# Tuning a minibinder against RuvA

Our target is the Holliday junction branch migration complex subunit RuvA, from Desulfosudis oleivorans.

Target sequence: MIGYLEGTLLKKKEDRILLLAGPVGYEVLLPAVVMASLQGKREGDPLFFHIYHYQTERQPKPVLIGFNTEEEKDFFHLLITVEAIGPLKAVQCLTLPIGEVAEAIETGNSALLGQLKGVGGRTAQKMIATLKGKVGRFADAGHSSAPDVPVTGSLADQTVEVLVGQLGYKPNEARLMVAGALKRNPDVSTPEALFDEIFKHGQAQ

Starting binder: SKKERVKALKKAIAKLHKEAQKSYREVIKEEMKGKPSEELKRRMRKTRRLAIRALFYSTEVMKIEPNEAPSDGHKYDIAMAKELIAREKELFAQ

The predicted pose of the binder on its target:
């Protein structure tokens, strides 16, 4: 089982690279977020990856999937436990950093998850149902160090108050925006996730 | 108590504002690299989320202290949130 590779970049392809490790060229499949991190890398440049080695009786040819960090690999291992997400689908759908995906899962942000390649509303809900409570350690917990202060009232009422009182929306418009968002995604649990749902269609003025 | 709550909220707002400003400067740096990117999108979303959280807390403070004028930091967070909502839509819709 191959868990780590380092070498030099021989060739970039659409969804993978050829990595020269000693005299051996390894074909390494990369999630889109990892492939994007190689922008500006040239042939001959040094690279390294943590490897998920995918091989089963139904997939006897080994597939090497590469990650920049062991943490990314660990998150990937959890992601493939979701029904309808196998290793190859998970590679395709990881178009955002894992901290953002994990946070979206933990907060019920189906709108953000639905932006992942090949992930529709049903798959996004399955991701939340399967992984909520299990991926918190991967979330962007350090993206704010501000104290978490409990607020009173419902998330819906608070969101309408912000839209109207701070952002200048008319009361009826704000209520419709919030109600529509919660109807599409009733599992939303934070202001940030609700705002992502409200504006995901680009309909805000 | 309401006093303790307002103090906690104001402390959180101040920190969120500082973090949002720092994050916004990173948006500017990323924009200077040229074409819109997934990294730019991520930094804009992070900045907006910090500003939105500050607005939620500020709204709570205003309910408790309705006669106090908004701070310059609060006005800046409103403008930042509006700007980023509009720009994310324009740059990254569909």

Every structure and binding effect we discuss comes from computation, not measurement.

## Step 1: A8→V + K15→Q + I52→W

We begin with the binder carrying A8→V + K15→Q + I52→W, which is predicted to bind about as well as the template, our best design so far. On binder helix 1, V8 reaches target F48 and V149, while Q15 trades a hydrogen bond to target S145 for contact with P147. On helix 2, W52 spreads from target F195 onto L167, E192 and F199. But the binder shifts and its E19 loses target S144, so gains and losses may cancel. We keep the starting design.

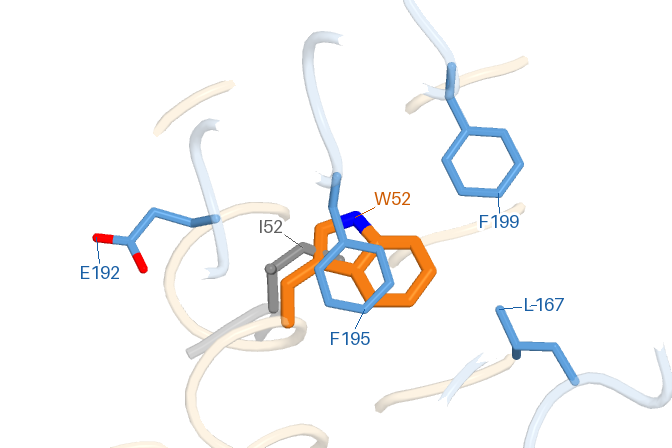
I52→W near target L167, E192, F195 and F199, with the old binder overlaid on the new pose, the old side chain gray, the new orange and target residues blue. Each close-up shows one of several predicted models, with close polar atoms joined by dashes; the text follows the consensus of the predictions, so the two can differ.

## Step 2: L16→H + E38→N + L50→S + I52→V

The status of L16→H + E38→N + L50→S + I52→V: predicted affinity roughly retained. Binder H16 swaps packing against target A146 for a hydrogen bond to D148, and the smaller V52 still reaches target F195. Binder N38 and S50 make no lasting contact, and losing L50's packing against target H143 and S144 may offset the new bond. The template stays.

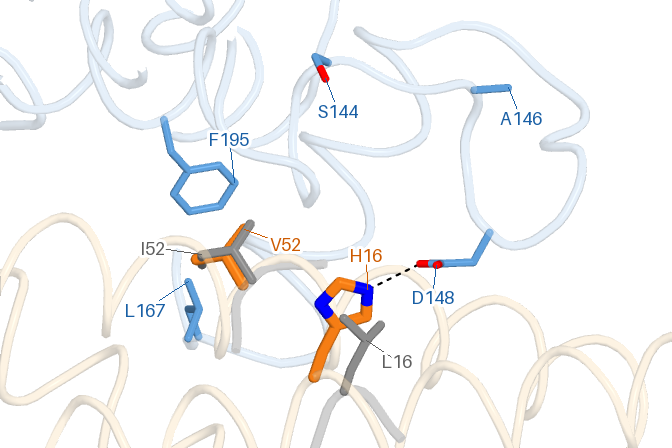
I52→V + L16→H, with target S144, A146, D148, L167 and F195.

## Step 3: A12→L + L50→Q + I78→Q

In our screen, A12→L + L50→Q + I78→Q is predicted to weaken binding. Binder Q78, on helix 3, gains hydrogen bonds to target Q166, but Q50 only grazes the target loop at S145. Binder position 12 moves from target P147 to V149 as the pose changes. Perhaps leucine is too bulky for alanine's place against that loop.

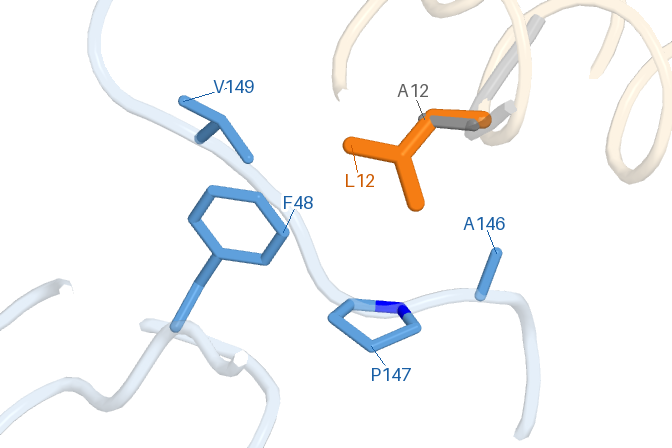
A12→L near target F48, A146, P147 and V149, with the old binder overlaid on the new pose.

## Step 4: K15→H + K41→T + K63→M

With K15→H + K41→T + K63→M introduced, predicted affinity falls. Binder H15 lacks lysine's hydrogen bond to target S145, and neutral M63 touches target E161 without the salt bridge. Binder position 41 had little contact to lose, so the two missing polar links, along with a shifted pose, are likelier causes.

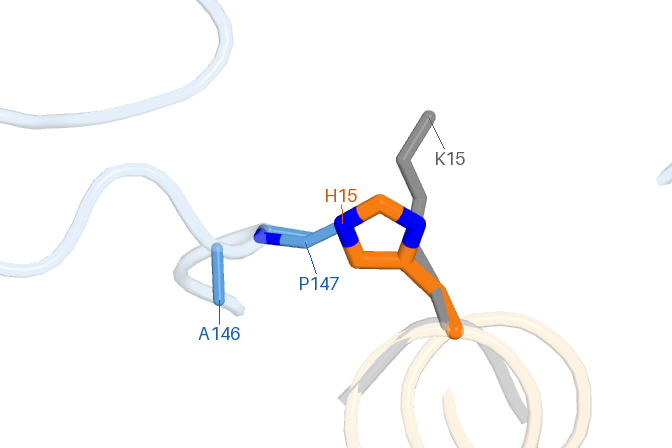
K15→H near target A146 and P147, with the old binder overlaid on the new pose.

## Step 5: F56→Y + E60→I + H74→V

According to the structural model, F56→Y + E60→I + H74→V decreases binding. On helix 2, binder Y56 keeps phenylalanine's neighbours and adds a hydrogen bond to target T159. However, nonpolar I60 and V74 give up hydrogen bonds to target T152 and Q166, and the binder moves. The new hydroxyl apparently cannot compensate.

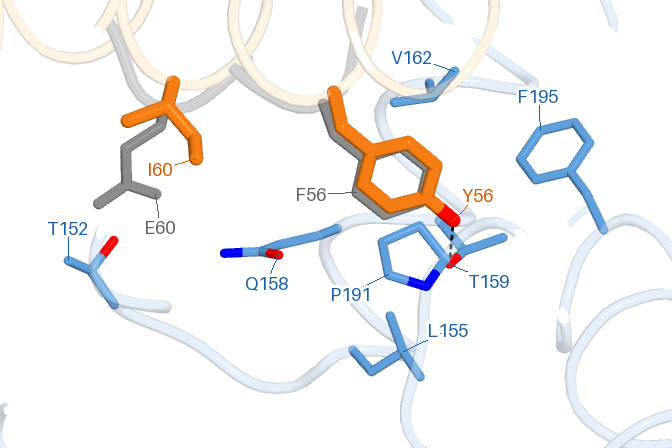
F56→Y + E60→I, with target T152, Q158, T159, V162, P191 and F195.

## Step 6: R5→E + I52→Y + Y57→M

Next comes the binder carrying R5→E + I52→Y + Y57→M, which is predicted to fall far short of the template. Previously, binder R5 and Y57 hydrogen-bonded to the target backbone at P150 and V149, and I52 rested on target F195. The variant cannot be placed reliably, so a lost grip on that loop is only a guess.

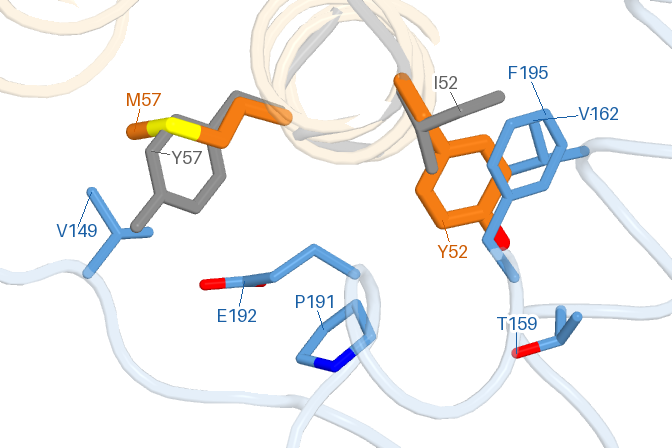
I52→Y + Y57→M, with target V149, P191, E192 and F195 and the old binder overlaid on the new pose.

## Step 7: R48→N + F56→L + E60→Q

The status of R48→N + F56→L + E60→Q: predicted affinity improved. Binder L56 leaves target T159 and F195 and picks up V151, keeping Q158, V162 and P191. Binder Q60 also meets target V151 and hydrogen-bonds to both the side chain and backbone of T152. A closer fit here may outweigh N48's loss of the salt bridge to target D196. All three changes enter the template.

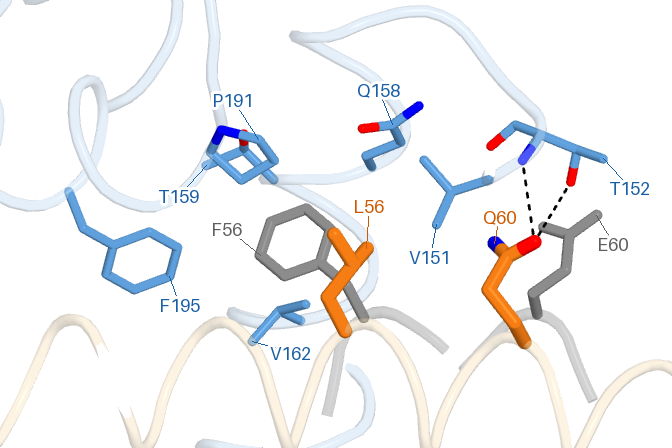
F56→L + E60→Q, with target V151, T152, Q158, V162, P191 and F195.

## Step 8: K41→R + N48→R + H74→N

In our screen, K41→R + N48→R + H74→N is predicted to strengthen binding slightly. Where lysine only brushed the target, binder R41 hydrogen-bonds to its backbone at H201 and G202. Binder R48 restores the salt bridge to target D196, and N74 preserves the hydrogen bond to target Q166. Either arginine could explain the small gain, and we carry all three changes forward.

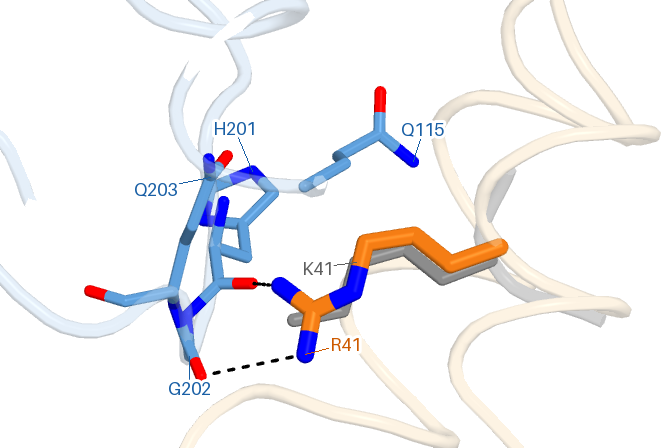
K41→R, with target Q115, H201, G202 and Q203.

## Step 9: A12→Y + L55→S + L56→Y

With A12→Y + L55→S + L56→Y introduced, predicted affinity drops sharply. Binder S55 and Y56 add hydrogen bonds to target Q166 and T159. But Y12 leaves target P147 for P46 and F48, and helix 1 loses contacts with target V149 and P150. As in step 3, bulk at binder position 12 may displace the helix.

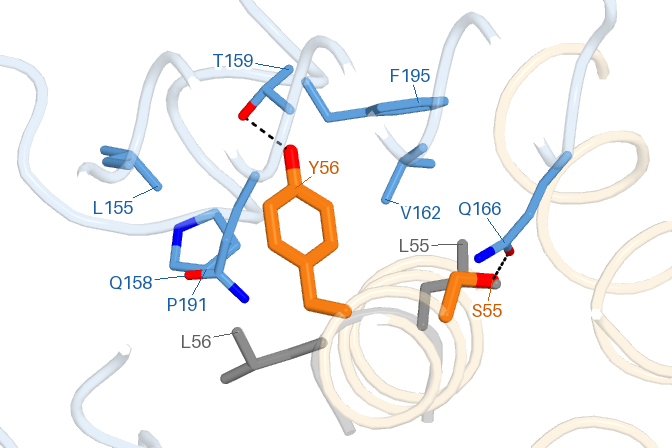
L56→Y + L55→S near target T159, V162, Q166 and P191, with the old binder overlaid on the new pose.

## Step 10: K46→H + Y57→I + I85→M

According to the structural model, K46→H + Y57→I + I85→M greatly decreases binding. In the template, K46 has no stable partner, I85 lies against target F199, and Y57 holds target V149 and V151. No trustworthy pose emerges, but we can suspect position 57, since isoleucine cannot supply tyrosine's hydrogen bond.

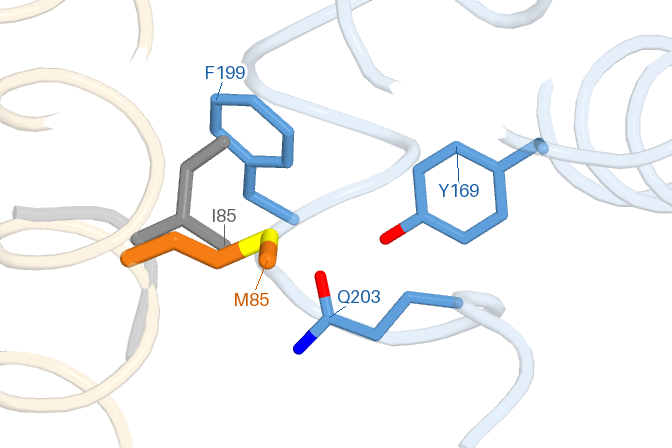
I85→M, with target Y169, F199 and Q203 and the old binder overlaid on the new pose.

## Step 11: K15→V + A51→L + I52→V + Q60→E

Now take the binder carrying K15→V + A51→L + I52→V + Q60→E, which is predicted to outperform the template slightly. Binder V52 adds target P191 and E192 to its F195 contact, and E60 keeps the hydrogen bonds to target T152 while also packing against it. Binder V15 retains target A146, and L51 has no regular partner. Helix 2 may sit more snugly, although V52 came with no net gain in step 2. We adopt all four changes.

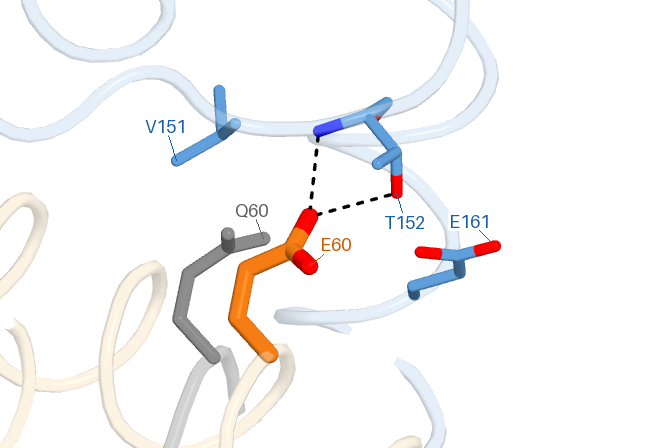
Q60→E, with target V151, T152 and E161.

## Step 12: A8→F + K11→N + R49→H + K82→Y

The status of A8→F + K11→N + R49→H + K82→Y: predicted affinity greatly diminished. Binder R49 formed salt bridges with target E103 and D196; the shorter, mostly neutral histidine replaces them with a hydrogen bond to D196. Binder F8 and N11 meet target P46 in a shifted pose, and Y82 gains target Y169 and F199. The added contacts seem unable to repay the lost charge pairing and the displacement.

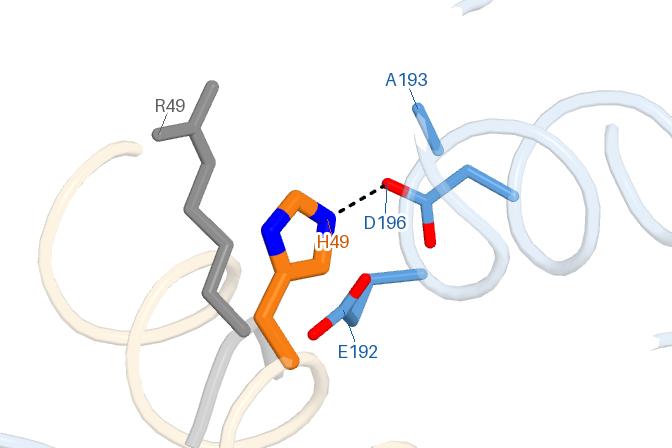
R49→H near target E192, A193 and D196, with the old binder overlaid on the new pose.

## Step 13: R48→H + E60→H + I78→L

In our screen, R48→H + E60→H + I78→L is predicted to weaken binding severely. Binder L78 still touches target Q166, but H48 loses the salt bridge to target D196, and H60 loses the hydrogen bonds to target T152. Step 7 tolerated losing that salt bridge, which makes position 60 the stronger suspect.

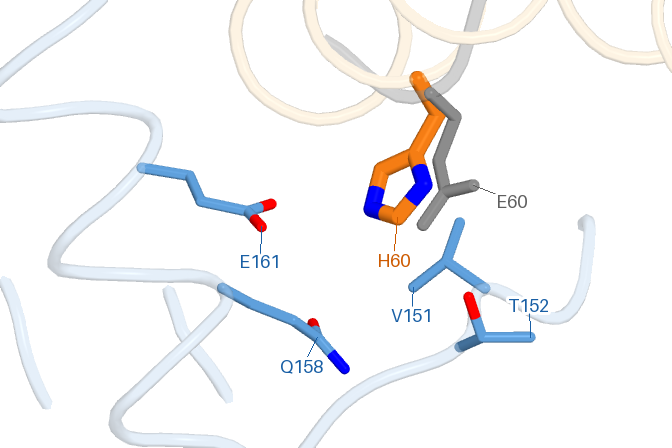
E60→H, with target V151, T152, Q158 and E161.

## Step 14: V52→K + Y57→W + S58→H

With V52→K + Y57→W + S58→H introduced, predicted affinity plunges. The pose is too uncertain to give new contacts. Binder S58 hardly met the target, but K52 would bring charge beside target P191 and F195, and W57 lacks the hydroxyl suited to target V149's backbone. Either could matter, and the template stays.

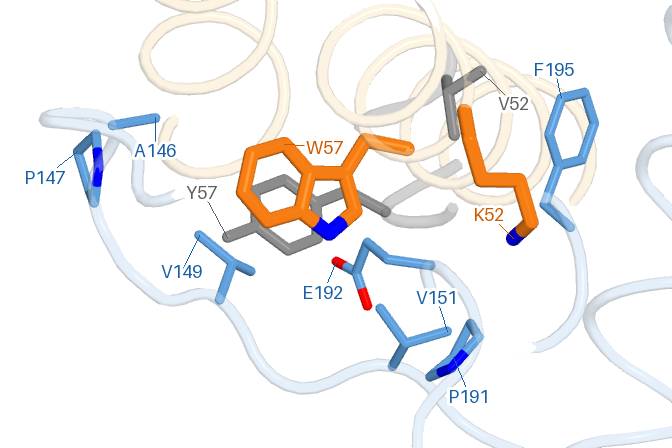
Y57→W + V52→K, with target V149, V151, P191 and F195 and the old binder overlaid on the new pose.

## What this target wants

Our best design comes from step 11 and is predicted to bind far better than the start, with a confidently modelled interface. Its net changes are K15→V + K41→R + A51→L + I52→V + F56→L + H74→N.

Final binder: SKKERVKALKKAIAVLHKEAQKSYREVIKEEMKGKPSEELRRRMRKTRRLLVRALLYSTEVMKIEPNEAPSDGNKYDIAMAKELIAREKELFAQ

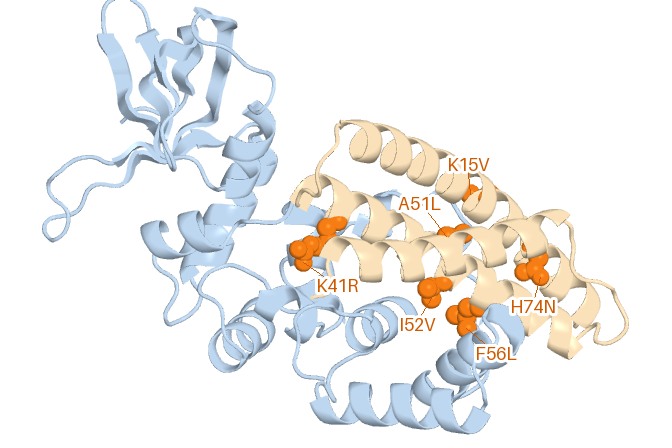
The final complex, with the target pale blue, the binder pale orange and side chains that differ from the start as orange spheres.

Because the changes came in groups, our lessons about single positions are inferences. The predictions favor an interface built on binder helix 2. Its arginines at 42, 48, 49 and 53 pair with the target's acidic E100, E103, E192 and D196. Aliphatic side chains at binder 52, 55 and 56 cover target V162, L167, P191 and F195. Tyrosine at 57 and glutamate or glutamine at 60 hold the target loop from V149 to T152. On the flanks, a small binder residue at 12 fits against target P147, K63 pairs with target E161, and histidine or asparagine at 74 hydrogen-bonds to target Q166.

The predictions disfavor designs that replace binder Y57, enlarge position 12, put tyrosine at 56, or sacrifice the polar links at 49 and 60. They reward keeping the grip on the target loop: no variant that moves helix 1 toward target E6 or F48 is predicted to bind better.